Side-chain swaps in a minibinder against an antibiotic biosynthesis monooxygenase

The surface this binder covers consists mainly of the exposed face of one helix and the loop that follows it. Small and nonpolar residues lie in the middle of the patch, with charged side chains around them. It belongs to the target, an antibiotic biosynthesis monooxygenase from Rhodobacterales.

Target sequence: MFARITPFQLKPGTTDAAMAKADELKPKIMGLPGMQAFTVAADENGKGYTIAVGESRETSDGNMEQARAIWGEMAEFLAEMPTPEGYDRVRHWDN

Starting binder, 90 residues: SFLDQLTEEQLEEGIEIGIALLIALTAIYKSIPGAEENPAINNLYVSLAALLWDAIVALQRALRRARRRRGGDDDDFDDLFDRRARRRNN

In silico complex, binder last:
């Protein structure tokens, strides 16, 4: 497993619209090769994280252009373009 | 780098323009029927969006450097934090 975690900051007052846009993007996000789980969380101030759990670093690295294009569809809500962080030690537990 | 010769105002304007271009590119792409199913159109969009992303990030990094140069002593902790984030970047 490999996790790509992306801290982000939204423009003021855009959190609900950004979350609605993320809902629209769900098929594209979950259709990325090797995607196993995806979480997006944001607070009332627009600070948040995405957590993309994929099957390997190789599939996650192969998705980076497509992931950047998906992030491009969020650009109107972003205060800045985010920088993703990669992690190769992952524990993901479902209930 | 060339970007370090720009003023904070020029960098801020460049970032705004870059984001506006990315929004416009995405809107054009979404207006083309069947664009996502056409490999030539989809690959072009993905490549151009990635290029704009990288350009905007470079401008944002230059702006942070310029602000640190103006801010002086208060930025030592933030500079260390930025180095940690950069080490994790993929």
């Amino acid at each position: 497993m490999f996790a790509r975690i992306t801290p982000f900051q939204l423009k003021p007052g855009t959190t609900d619209a950004a979350m609605a846009k993320a809902d629209e993007l769900k098929p594209k996000i979950m259709g990325l090769p090797g995607m196993q789980a995806f979480t997006v969380a944001a607070d009332e101030n627009g600070k948040g994280y995405t957590i993309a759990v994929g099957e390997s670093r190789e599939t996650s690295d192969g998705n980076m252009e497509q992931a950047r294009a998906i992030w491009g569809e969020m650009a109107e809500f972003l205060a800045e373009m985010p920088t993703p962080e990669g992690y190769d030690r992952v524990r993901h537990w479902d209930n | 780098s060339f970007l370090d010769q720009l003023t904070e105002e020029q960098l801020e304007e460049g970032i705004e323009i870059g984001i506006a271009l990315l929004i416009a590119l995405t809107a054009i792409y979404k207006s083309i029927p069947g664009a996502e199913e056409n490999p030539a159109i989809n690959n072009l969009y993905v490549s151009l969006a990635a290029l704009l992303w990288d350009a905007i990030v470079a401008l944002q990094r230059a702006l942070r450097r310029a602000r640190r140069r103006r801010g002086g002593d208060d930025d030592d902790f933030d500079d260390l934090f930025d180095r940690r984030a950069r080490r994790r970047n993929n």

All structures and binding outcomes here are computational estimates, and none has been measured.

In the starting model, the binder's first two helices lie against the target helix around Glu65 to Glu76, and the second also reaches the target loop at Glu80 to Pro82. Each step makes one swap in the parent sequence, meaning the best design so far, and is judged against that parent.

Step 1, Leu48Arg, is flagged as making little difference to predicted affinity. Position 48 lies on the binder's second helix, but neither leucine nor arginine keeps a steady contact with the target. This may be why a charge is tolerated, although the binder's modelled placement does shift. The parent sequence is kept.

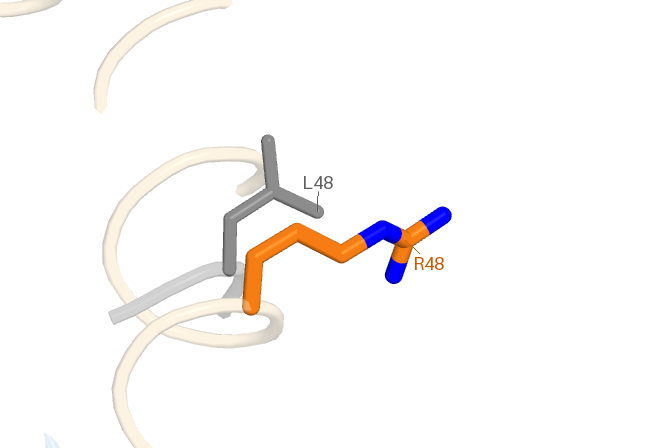
Leu48Arg, with the old side chain in gray and the new one in orange; target residues, blue in other close-ups, are too distant to be drawn. These views use one predicted model apiece and draw its polar contacts as dashes; only those that persist from model to model count as bonds in the text.

For step 2, consider Gln60Ile, which is predicted to worsen binding. Gln60, on the second helix, rests against target Glu80 and Met81 and forms a hydrogen bond to the Met81 backbone. With isoleucine, the binder cannot be placed on the target with confidence. The new side chain cannot form hydrogen bonds, a plausible cause of the loss, and the swap is dropped.

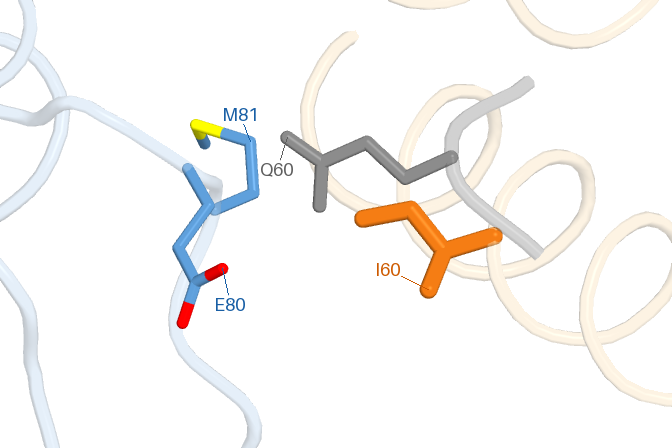
Gln60Ile beside target Glu80 and Met81.

Introduced in step 3, Ile23Leu is a neutral change for computed binding. Both isomers reach from the first helix to target Ala75 and Glu76, though neighboring binder Leu22 loses its contact with Ala75. The site appears to accept either nonpolar shape. Ile23 stays.

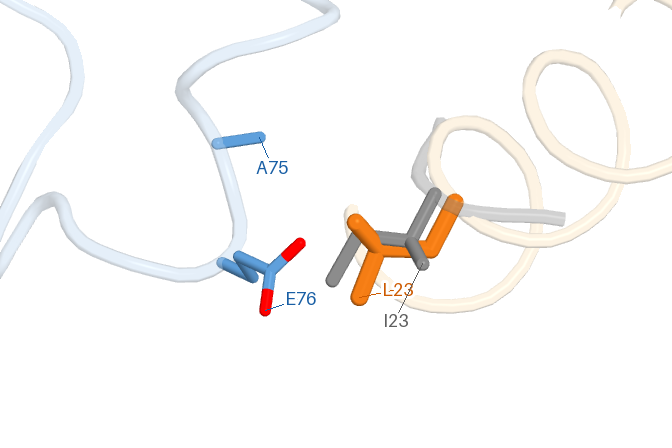
Ile23Leu beside target Ala75 and Glu76.

Step 4, Asn90Leu, registers as having little effect on predicted affinity. The asparagine at the end of the binder chain only grazes target Arg4, Arg57 and Pro84, and leucine holds no lasting contact. Such glancing contacts seem to contribute little, and the parent sequence stands.

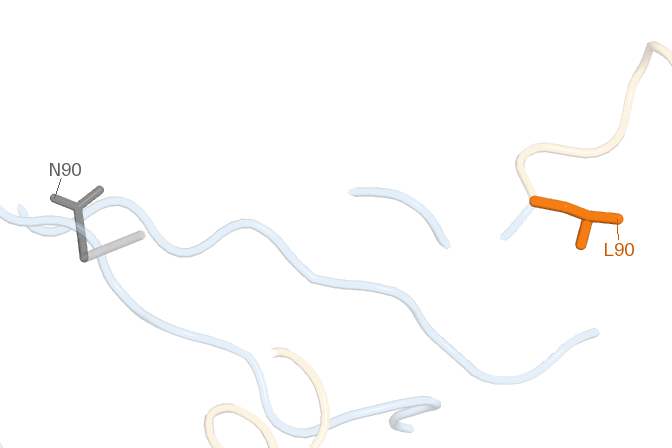
Asn90Leu, with the old binder superimposed on the new pose and no target residue near enough to draw.

In step 5, take Gln60Thr, which is expected to weaken binding. In place of glutamine's packing on target Glu80 and Met81 and its backbone hydrogen bond, there is again no reliable model of the complex. Threonine is polar, so polarity alone appears insufficient. Like isoleucine, it is shorter than glutamine and branched at the beta carbon, which suits helices poorly, so either reach or helix stability could be responsible. Gln60 is retained.

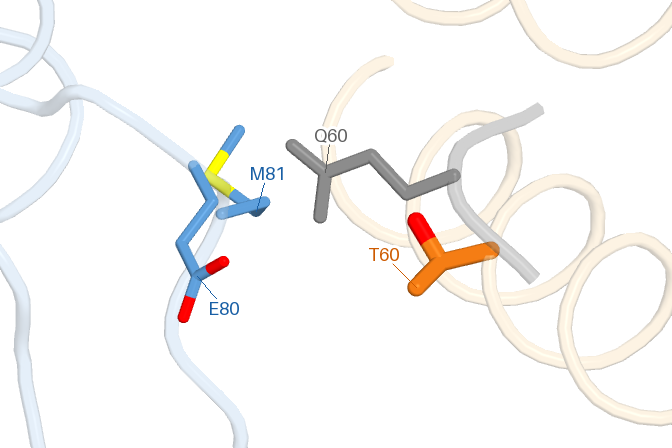
Gln60Thr beside target Glu80 and Met81.

Made in step 6, Val46Ile is neutral for modelled binding. Valine on the second helix touches target Glu65 and Ala69. Isoleucine, one carbon larger, keeps both and adds Gln66, but the extra contact brings no clear benefit. The swap is not carried forward.

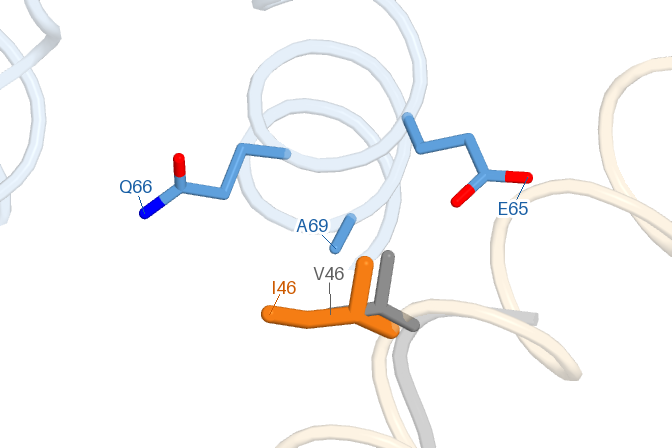
Val46Ile beside target Glu65, Gln66 and Ala69.

Step 7, Glu36Asp, comes out about level in predicted affinity. Glu36, in a binder loop, forms a salt bridge with target Lys28, and the shorter aspartate preserves it. The flexible lysine can presumably meet a carboxylate at either length. Glu36 remains.

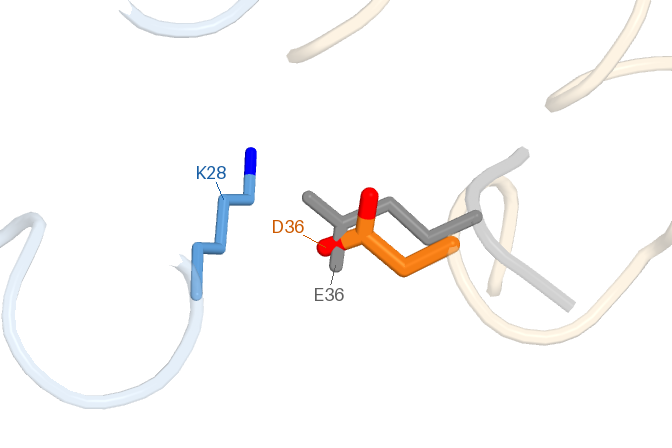
Glu36Asp beside target Lys28.

For step 8, consider Lys30Arg, which is predicted to leave binding much as it is. From the first helix, either residue forms a salt bridge with target Glu73 while lying near the positive charge of target Lys21. Both the attraction and the likely repulsion survive, which fits the result. The parent sequence keeps lysine.

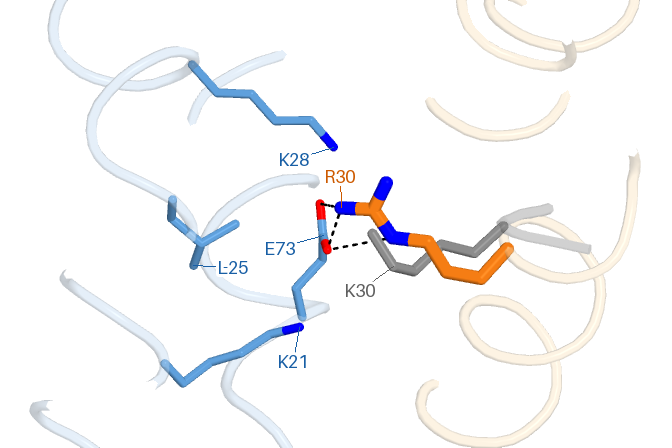
Lys30Arg among target Lys21, Leu25, Lys28 and Glu73.

Introduced in step 9, Trp53Phe is a large improvement for predicted binding. Trp53 projects from the second helix into the space between the target's helix and loop, touching Arg68, Trp71, Met81 and Pro82. Phenylalanine keeps the same partners, and binder Asp54 now packs against target Arg68 as well as pairing with its charge.

The contacts change too little to explain so large an effect by themselves. One reasonable inference is that a single ring fits this largely nonpolar recess better than the bulky indole, letting the adjacent part of the helix settle against the target. The Phe53 design becomes the parent sequence.

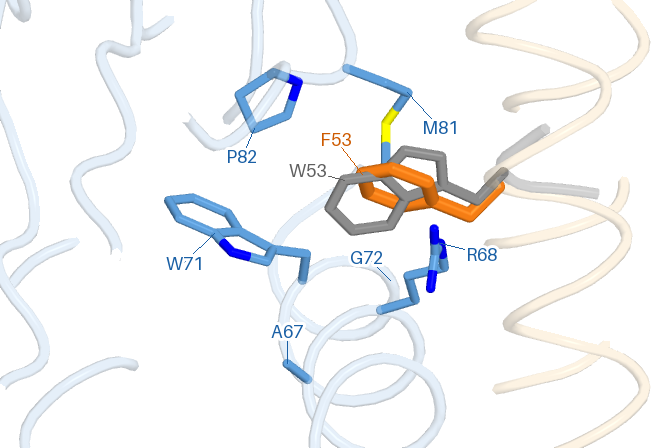
Trp53Phe among target Arg68, Trp71, Met81 and Pro82.

Step 10, Arg61Gln, is flagged as leaving predicted affinity about the same. Arg61, on the second helix, only brushes target Thr83, and glutamine has no persistent partner. The positive charge seems to do little for the interface, and the swap is set aside.

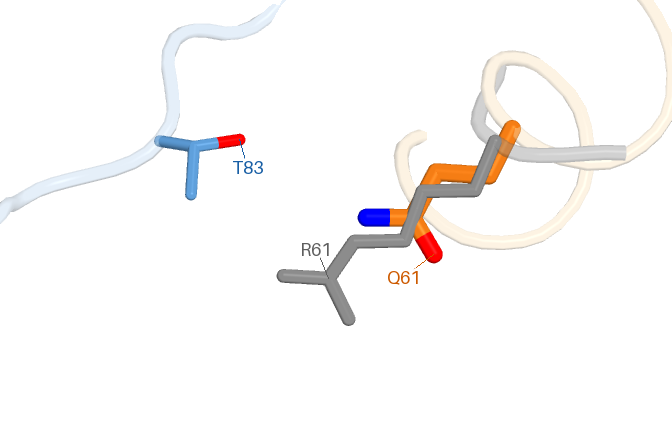
Arg61Gln near target Thr83.

In step 11, take Val57Tyr, which is predicted to make binding far worse. Val57 sits one helical turn from binder Phe53, in light contact with target Met81, Pro82 and Thr83. Tyrosine packs against Thr83 alone. Its large ring probably finds too little room beside the target loop and disturbs the surrounding fit, so even a lightly engaged position can have a size limit. Val57 stays.

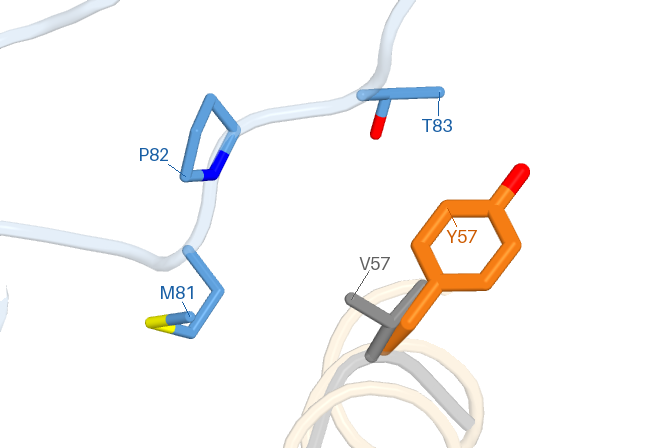
Val57Tyr beside target Met81, Pro82 and Thr83.

Made in step 12, Ala49Met is a neutral change for computed binding. Alanine on the second helix touches target Ala69, while methionine extends to Gly72 and Glu73 as well. Binder Tyr45 gains a hydrogen bond to target Glu73, and binder Ile23 loses contact with target Ala75. The gains and the loss may offset one another, and Ala49 is kept.

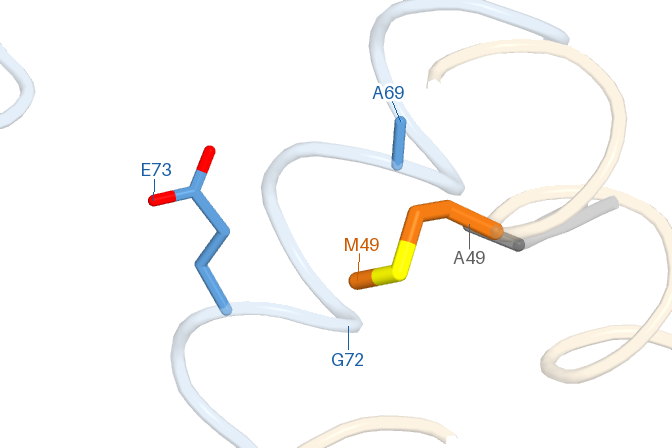
Ala49Met beside target Ala69, Gly72 and Glu73.

Step 13, Phe53Tyr, registers as a gain in predicted affinity. The ring still lies against target Arg68, Trp71, Met81 and Pro82, and the residue now forms a hydrogen bond to the backbone of Pro82. Since the swap adds only a hydroxyl, that bond is the likely source of the gain: tyrosine preserves the fit of a single ring while giving the loop backbone a polar partner. The Tyr53 design becomes the parent sequence.

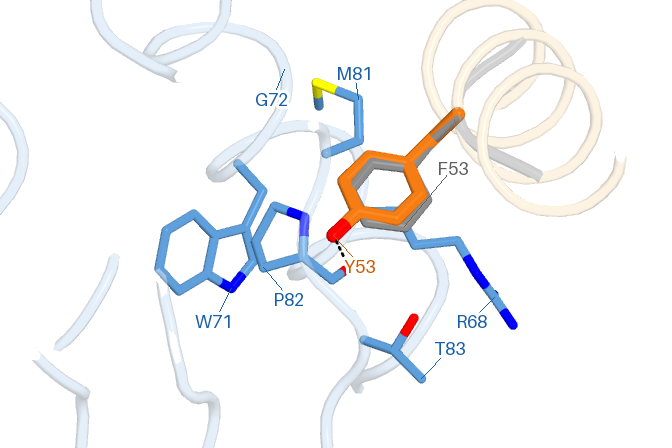
Phe53Tyr among target Arg68, Trp71, Met81 and Pro82.

For step 14, consider Asp78Pro, which is expected to leave binding alone. Position 78 is in the binder's third helix, and neither residue there engages the target consistently. Proline usually disrupts a helix, but any such effect seems not to reach the interface. The parent sequence is unchanged.

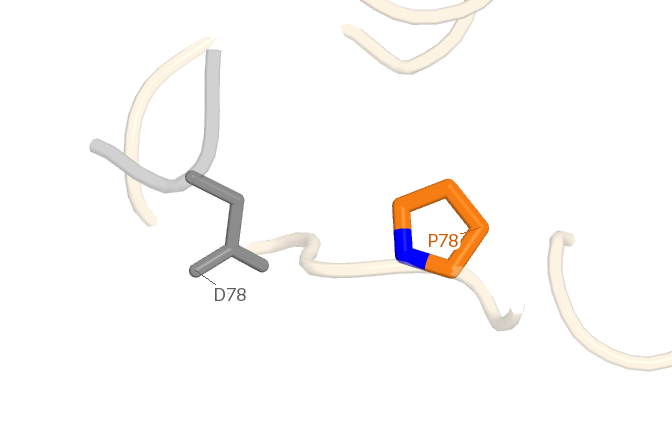
Asp78Pro, with the old binder superimposed on the new pose and no target residue within drawing range.

Introduced in step 15, Asp76Pro is neutral for modelled binding. This third-helix position also lacks a stable target contact before and after the swap, which suggests that the interface depends little on this stretch. Asp76 is retained.

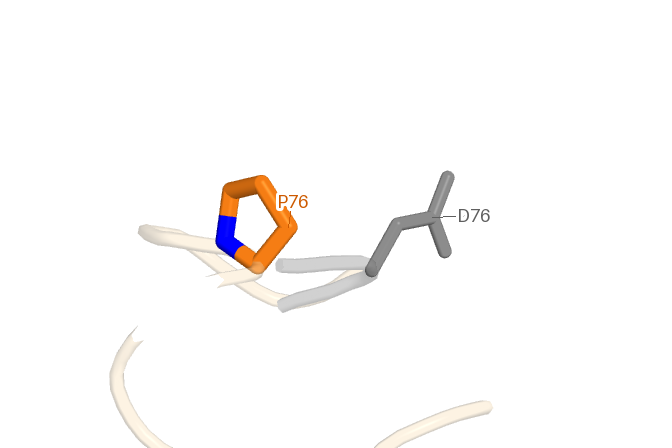
Asp76Pro, with no target residue close enough to appear.

Step 16 repeats Val46Ile, now alongside Tyr53, and predicted affinity stays about level. In this parent, valine touches target Glu65, Gln66 and Ala69, whereas isoleucine keeps only Glu65 and Gln66. Elsewhere, binder Arg88 gains a contact with target Glu85, and binder Ile23 loses target Ala75. The extra carbon appears to rearrange contacts without a net benefit in either background, so Val46 stays.

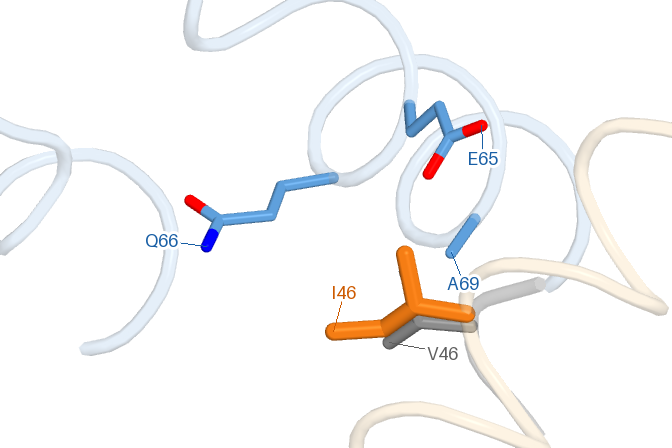
Val46Ile beside target Glu65, Gln66 and Ala69.

The best design overall is the one from step 13. It differs from the start only by Trp53Tyr, reached by way of phenylalanine. Its predicted binding is far better than that of the starting binder, and its interface is modelled with confidence.

Final binder: SFLDQLTEEQLEEGIEIGIALLIALTAIYKSIPGAEENPAINNLYVSLAALLYDAIVALQRALRRARRRRGGDDDDFDDLFDRRARRRNN

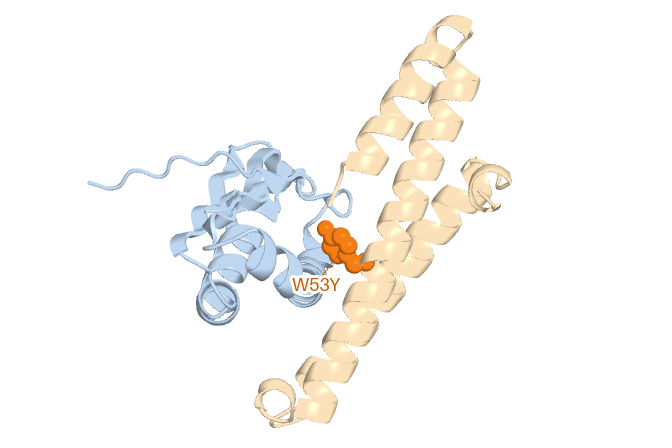
The whole final complex, with the target in pale blue, the binder in pale orange and the Trp53Tyr side chain as orange spheres.

Against this target, the predictions favor a binder helix that places a single aromatic ring among target Arg68, Trp71, Met81 and Pro82 and forms hydrogen bonds to the loop backbone. At binder position 53, tyrosine is favored over phenylalanine, and both strongly over tryptophan. Position 60 is best served, among the residues tried, by glutamine, whose amide can reach the backbone of target Met81. Between them, position 57 favors compact valine over a large ring.

Around this center, the favored model packs binder Leu22, Ile23, Thr26, Val46, Ala49, Ala50 and Ile56 against the target, with other nonpolar side chains tolerated at 23, 46 and 49. Binder Lys30, Glu36, Asp54 and Arg64 form salt bridges with target Glu73, Lys28, Arg68 and Glu80, respectively, although no step tests removing these charges. The predictions argue against a bulky ring at 57 and short, beta-branched residues at 60, and they show no benefit from the swaps tried away from the interface or from simply adding contacts.